# Minibinder variants against a cupin barrel protein

The site on this target, a Cupin 2 conserved barrel domain-containing protein from Gammaproteobacteria, is chemically mixed. Its strands carry aliphatic and aromatic side chains next to acidic ones, with loops and a short helix alongside. A binder has to cover the nonpolar surface while compensating the polar groups that it takes out of water.

Target sequence: MNNVESFTDEAEAFAQIEGKNWHAVTLDIPAESNDFHWHDFDAVVYVTKGELMLTVEGMDGPVTCGRGTKINAAAGVVHREESTGYSAIIGFEQRPDTLTQPINKTPPAAMGK

Starting minibinder, 83 residues: NNYTPAETRRRAAEGVDELLREVVEELVPGFSEEEKRATRDMLRAYIAFNIFSVPFMDPDDPESREKIKDLMRQLVRQFYLDR

Computed backbone of the complex, before any changes:
Amino acid sequence: MNNVESFTDEAEAFAQIEGKNWHAVTLDIPAESNDFHWHDFDAVVYVTKGELMLTVEGMDGPVTCGRGTKINAAAGVVHREESTGYSAIIGFEQRPDTLTQPINKTPPAAMGK
Amino acid sequence: NNYTPAETRRRAAEGVDELLREVVEELVPGFSEEEKRATRDMLRAYIAFNIFSVPFMDPDDPESREKIKDLMRQLVRQFYLDR
């Protein structure tokens, strides 16, 4: 599965999330530089404004993800994001309040340090 | 001088909990206590995903606190106020 794809507009993003019977939220996300982390669930991020730099462990990059970029945040994939701020529609395979904490999990290589 | 990793995580978690209460009282003061608690629990889950590193929140940094509150406000408005 490709981690990064294209999408046309917000209507397409919502339709794709609804078609999966997933849960959508729309957010303006402030500037952030996070550590590598992973999730035990699938999510998708549709960037609608601004951009972020996505780094996936074991792949070349980072990849610049601007407006019109669809990011498949697949379960188990270790990644990190950096941005100066962006807006996105985010789809979750299950309601976030049912997810096992912590949602952003430390990679095994970092846990002993 | 410095906090242990466990103390850092505790302080960050307490900081998030404080902000959740502030935002809920700011935007939905008329909710019942049960509704307010449910709202805080929902926000906590979404914030943990979108901030990515809640344990790394600096409770002594006003800018860090305001960023987190801003996300909380967006969620409350989206789920309960706008529409």

Nothing here is measured: all structures and effects on binding are a model's predictions. Each variant is made from, and compared with, the working design, meaning the best one so far. Residues belong to the binder unless marked as the target's.

(1) Gln78Asn is predicted to weaken binding to the target greatly. Gln78, in helix 3, lies against target Val25 and Thr26 and hydrogen-bonds to the latter's backbone. Asparagine keeps the amide but is one methylene shorter, which may spoil the fit to this strand. The variant has no reliable pose in which to check that.

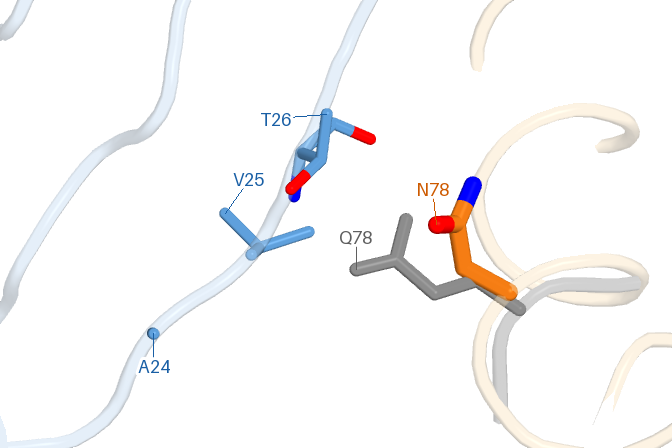
Gln78Asn laid onto the earlier design's pose, with the old side chain gray, the new one orange, and target Ala24, Val25 and Thr26 blue. Only one of the repeated predictions is pictured each time, with dashes for its possible hydrogen bonds; the text goes by what most predictions agree on, which may be fewer bonds.

(2) With Ser64Arg in place, predicted binding is stronger than for the working design. Ser64, in helix 3, makes no lasting contact with the target. Arginine forms a salt bridge with target Glu32 and a hydrogen bond to the backbone of target Ala31, so its length and charge probably both help. Ile51 also comes to rest on that glutamate. The mutation is carried forward.

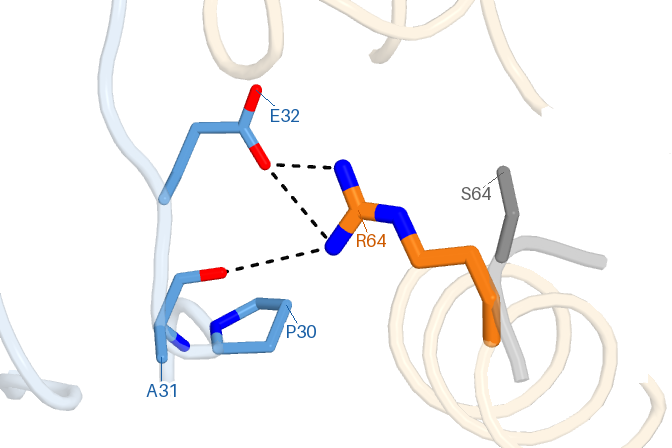
Ser64Arg with target Pro30, Ala31 and Glu32.

(3) One would expect the Tyr46Phe variant to bind more weakly than the working design. Tyr46, in helix 2, sits against target Val25, Phe92 and Pro96. Without its hydroxyl, the ring trades the valine for target Leu99 and Ile103, and neighbouring Ala45 leaves target Pro96 and Asp97. The hydroxyl may help to seat this part of the helix.

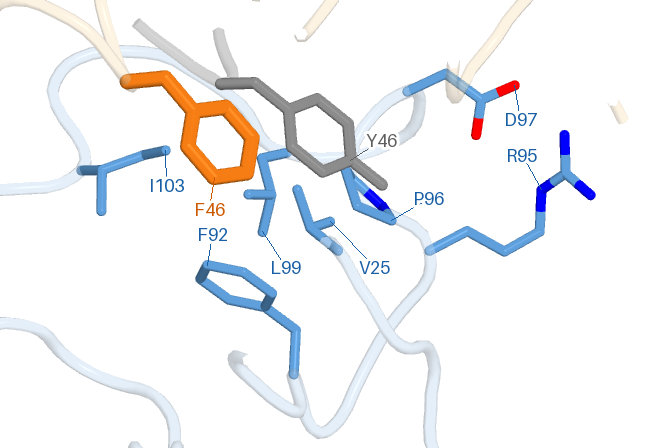
Tyr46Phe among target Val25, Phe92, Pro96, Leu99 and Ile103.

(4) The modelled interaction between the target and the Gln78Phe variant suffers badly, and no dependable bound structure emerges. A phenyl ring cannot replace glutamine's hydrogen bond to the backbone of target Thr26, and it may also crowd the strand.

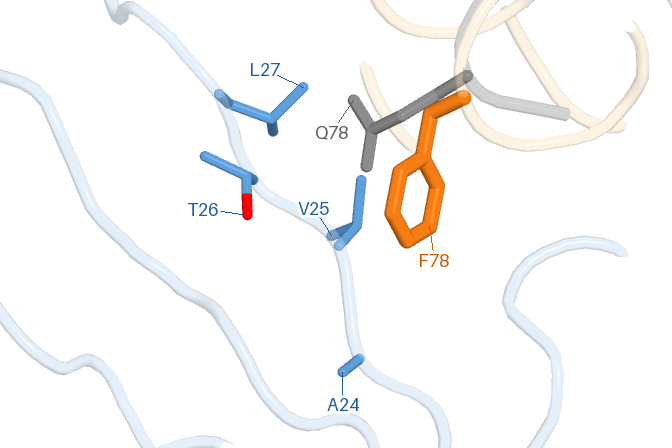
Gln78Phe beside target Ala24 to Leu27.

(5) In the Tyr46Trp, Phe52Ala, Arg64Lys variant, computed binding is sharply diminished. The mutations enlarge the ring facing target Phe92 and Pro96, remove a loop side chain that covers target Asn34, Asp35, His37 and Asn104, and shorten the cation paired with target Glu32. The pose is uncertain, and the loss cannot be assigned to any one change.

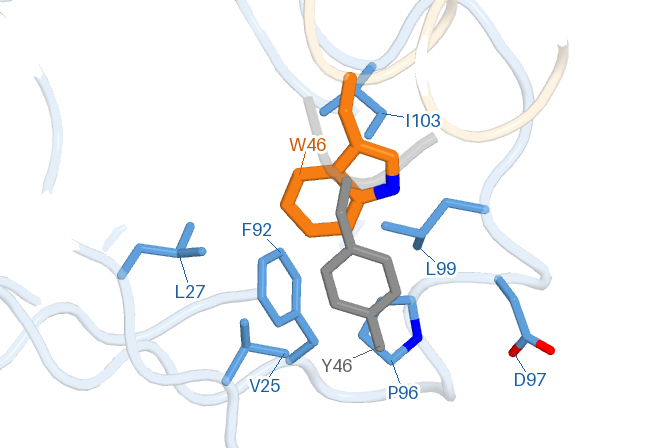
Tyr46Trp with target Val25, Leu27, Phe92 and Pro96.

(6) Ala45Tyr is predicted to weaken binding. Both side chains at this helix 2 position touch target Pro96 and Asp97, so the ring finds no new partner. Elsewhere, Leu71 gains target Pro30, but Phe49 loses target Ala43, Ile51 loses target Glu32, and Arg64 loses its hydrogen bond to target Ala31. The added bulk may shift the binder.

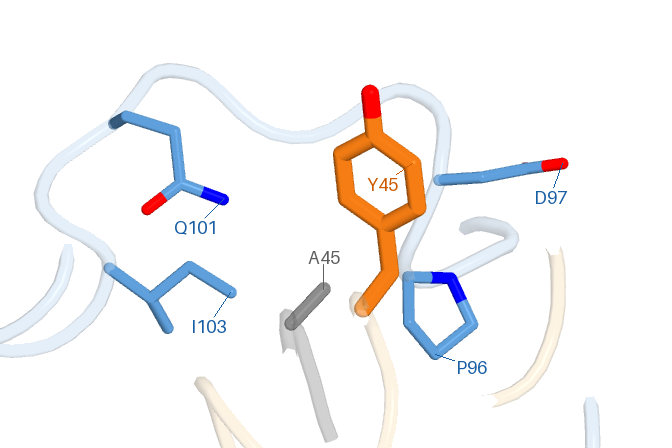
Ala45Tyr near target Pro96, Asp97, Gln101 and Ile103.

(7) With Phe52Pro in place, modelled binding is stronger than for the working design. Proline keeps this loop against target Asn34, His37 and Asn104, but gives up contact with target Asp35 and a backbone hydrogen bond to target Asn34. Asn50 now reaches target Leu27, while Arg64 loses its bond to target Ala31. The contacts alone do not explain the gain; proline may stiffen the loop in a useful shape. The mutation is kept.

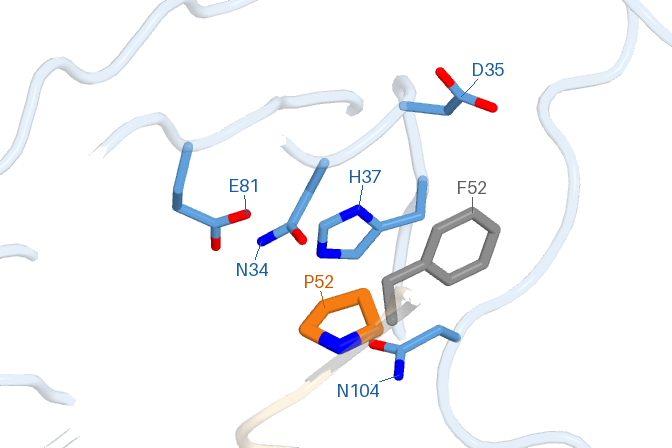
Phe52Pro with target Asn34, Asp35, His37 and Asn104.

(8) One would expect the Ile51Leu variant to bind about as tightly as the working design. Either isomer lets this loop position rest on target Pro30, suggesting that the branch point matters little. The salt bridge from Arg64 to target Glu32 disappears without evident cost. The working design retains Ile51.

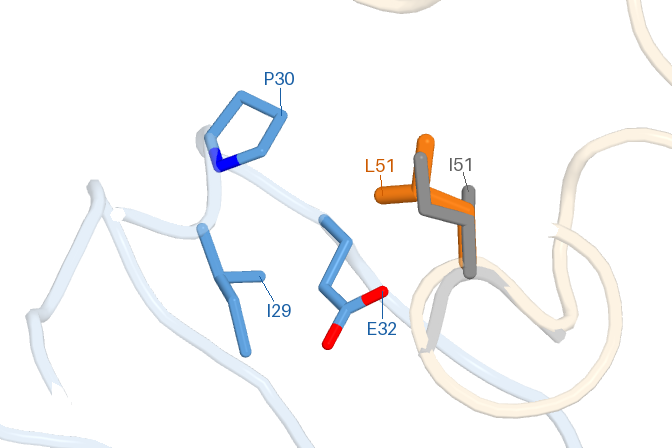
Ile51Leu beside target Ile29, Pro30 and Glu32.

(9) The predicted interaction between the target and the Ser53His, Arg64Leu, Gln74Lys variant suffers severely, with no trustworthy pose. All the replaced residues make polar contacts: Ser53 in the loop hydrogen-bonds to target Glu32, Arg64 pairs with the same carboxylate, and Gln74 in helix 3 hydrogen-bonds to the backbone of target Asp28. Disturbing them together is a plausible cause, though their shares are unknown.

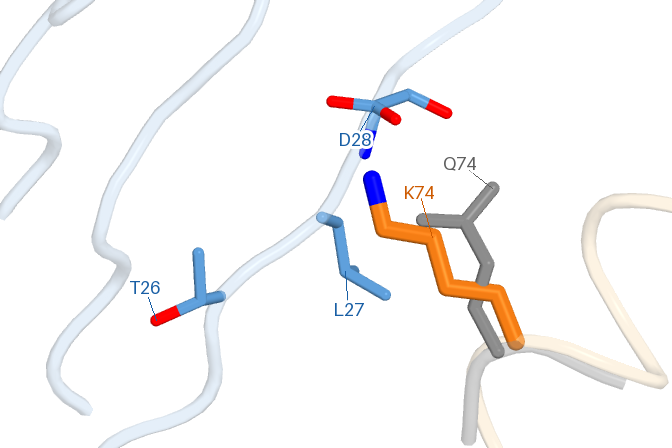
Gln74Lys laid onto the earlier design's pose, with target Thr26, Leu27 and Asp28.

(10) In the Leu75Met variant, computed binding is diminished. Both residues at this helix 3 position contact target Leu27, so the contacts do not account for the difference. Leucine may fit more snugly than the longer, more flexible methionine.

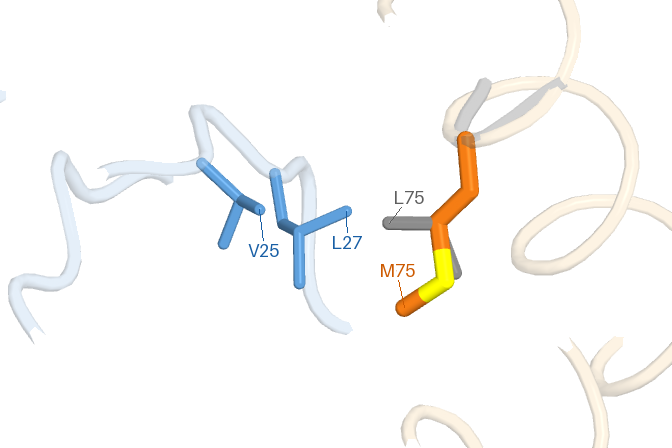
Leu75Met with target Val25 and Leu27.

(11) Asp41Arg leaves predicted binding essentially unchanged. Neither side chain at this helix 2 position holds a contact with the target, which probably explains why reversing the charge is tolerated. Asp41 stays.

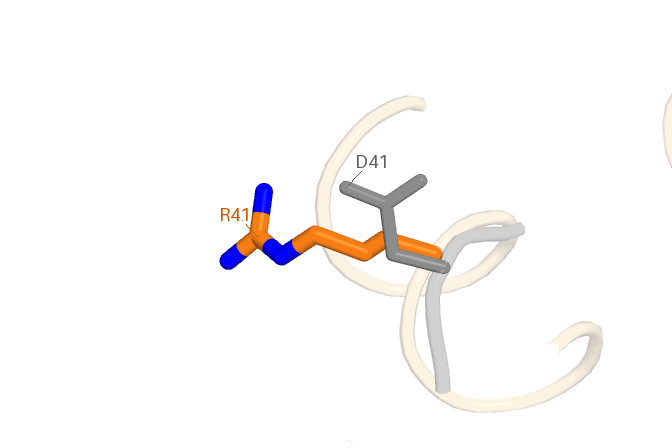
Asp41Arg, with no target residue close enough to be drawn.

(12) With Gln78Ser in place, modelled binding is far weaker than for the working design. Glutamine touches target Val25 and Thr26 and bonds to the strand's backbone, whereas serine makes no persistent contact. Its hydroxyl can form hydrogen bonds but apparently cannot reach across the gap.

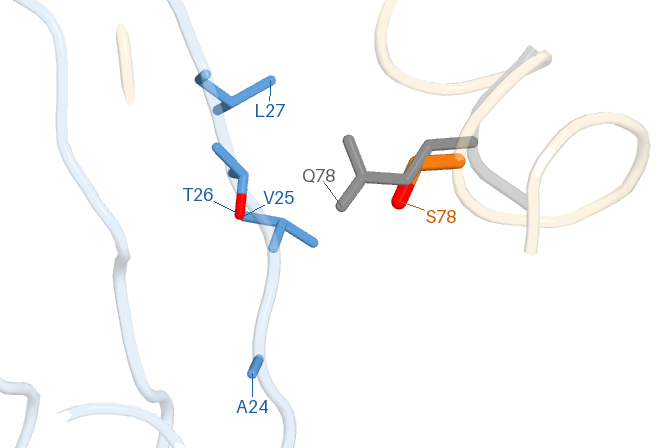
Gln78Ser beside target Ala24 to Leu27.

(13) One would expect the Gln74Leu variant to bind much more weakly than the working design, and it cannot be placed on the target with confidence. Gln74 lies against target Asp28 and hydrogen-bonds to its backbone. Leucine's side chain cannot make that bond and may leave a polar backbone group covered but unpaired.

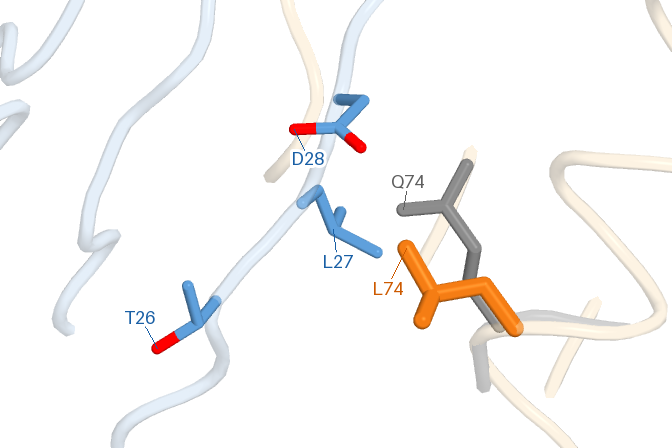
Gln74Leu laid onto the earlier design's pose, with target Thr26, Leu27 and Asp28.

(14) The predicted interaction between the target and the Ala45Tyr, Asn50Leu, Lys67Ala variant benefits. Tyr45 keeps target Pro96 and Asp97 and adds target Gln101. Leu50, in helix 2, offers target Leu27 a nonpolar partner in place of an amide, and Ala67, in helix 3, still touches target Pro30. Arg64 regains its bond to target Ala31, while Tyr46 leaves target Val25. Ala45Tyr alone is unfavourable in variant 6, so its companions may outweigh it, or the new surroundings, including Pro52, may suit it better. None can be credited individually, and all three are carried forward.

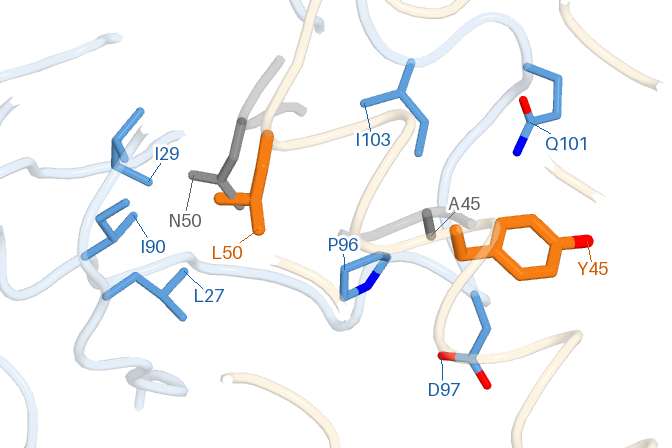
Ala45Tyr and Asn50Leu with target Leu27, Pro96, Asp97 and Gln101.

(15) When Gln78Asn is made in this working design, computed binding is again greatly diminished. Here asparagine keeps both the contact with target Val25 and the hydrogen bond to the backbone of target Thr26, so its own contacts do not explain the loss. The shorter side chain may make that bond only by displacing the binder, which would fit Phe49 exchanging target Pro96 for target His39.

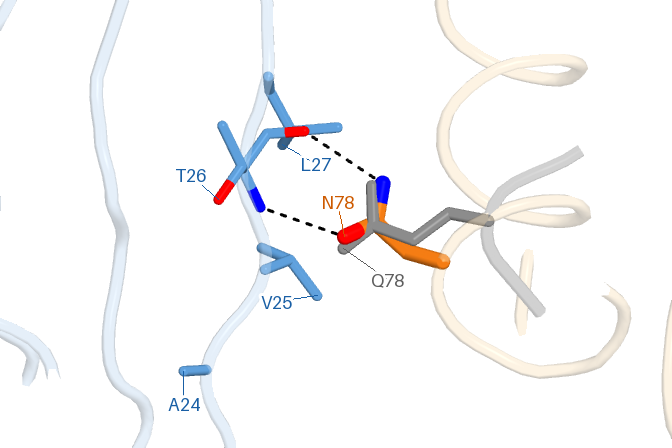
Gln78Asn beside target Ala24 to Leu27.

(16) Pro52Ser is predicted to weaken binding. Serine still touches target His37 and Asn104, and it replaces proline's packing against target Asn34 with a hydrogen bond. That bond apparently does not make up for losing the ring, consistent with proline restraining the loop.

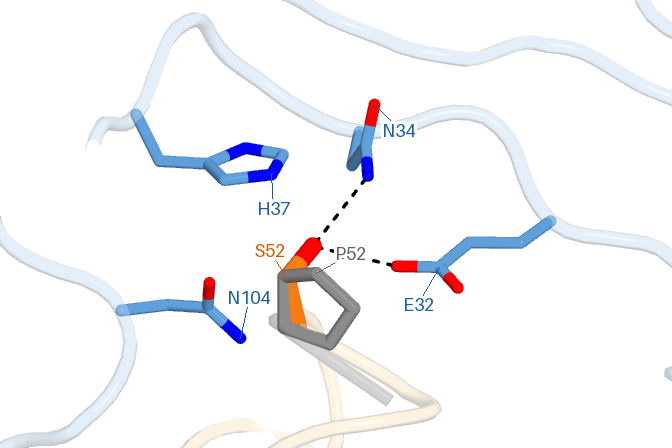
Pro52Ser with target Glu32, Asn34, His37 and Asn104.

(17) With Leu75Phe in place, modelled binding is far weaker than for the working design. The ring keeps target Leu27 and adds target Val25, while in helix 2 Phe49 leaves target Pro96 and picks up target His39 and Ala43. Despite the added contacts, phenylalanine is probably too bulky to let the helices settle as before.

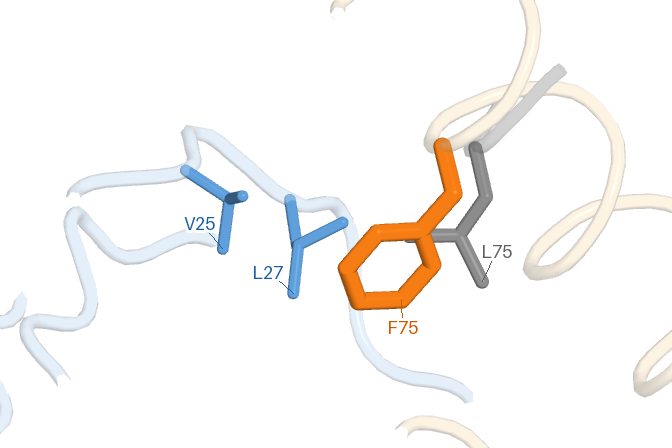
Leu75Phe with target Val25 and Leu27.

(18) One would expect the Gln74Met variant to bind more weakly than the working design. Methionine preserves the contacts with target Leu27 and Asp28 but loses the hydrogen bond to the latter's backbone. The penalty is milder than leucine's in an earlier design, perhaps because an unbranched chain better mimics glutamine's shape.

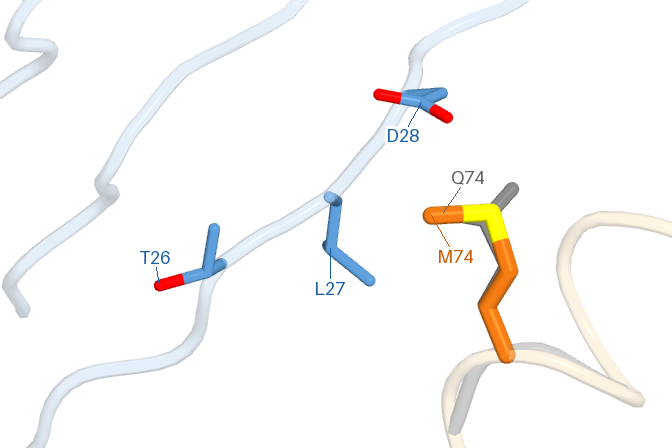
Gln74Met with target Thr26, Leu27 and Asp28.

The best design overall is variant 14, which carries Ala45Tyr, Asn50Leu, Phe52Pro, Ser64Arg and Lys67Ala. It is predicted to bind far better than the starting design, and its interface is modelled with confidence.

Final sequence: NNYTPAETRRRAAEGVDELLREVVEELVPGFSEEEKRATRDMLRYYIAFLIPSVPFMDPDDPERREAIKDLMRQLVRQFYLDR

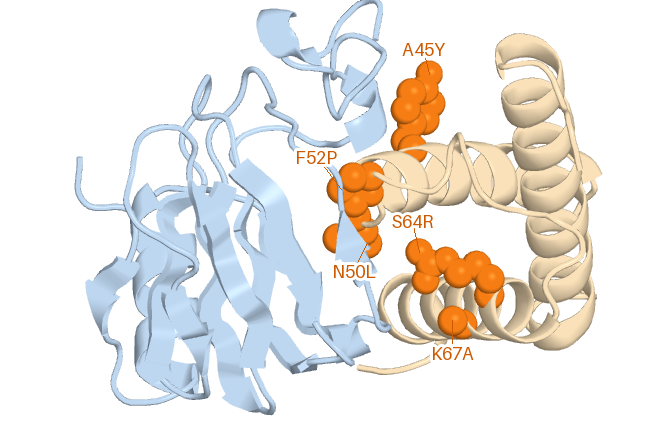
The final complex, with the target pale blue, the binder pale orange, and side chains that differ from the start as orange spheres.

The predictions favour a binder that meets the target's strand backbone with two glutamines, Gln74 at target Asp28 and Gln78 at target Thr26. Every replacement tried is unfavourable, even the shorter amide at 78. Beside them, Leu50, Leu71, Leu75 and Phe79 cover target Val25 and Leu27, with leucine preferred over methionine and phenylalanine at 75. In helix 2, Tyr46 and Phe49 cover target Phe92 and Pro96, with tyrosine preferred over phenylalanine at 46, while Ala48 and Phe49 make backbone hydrogen bonds with target Asn104.

The predictions also favour proline at 52, arginine at 64 near target Glu32, and Tyr45, Leu50 and Ala67 as a set. Positions 41 and 51 tolerate the changes tried. The changes to avoid are shortening Gln78, making either glutamine nonpolar, and adding bulk at 75.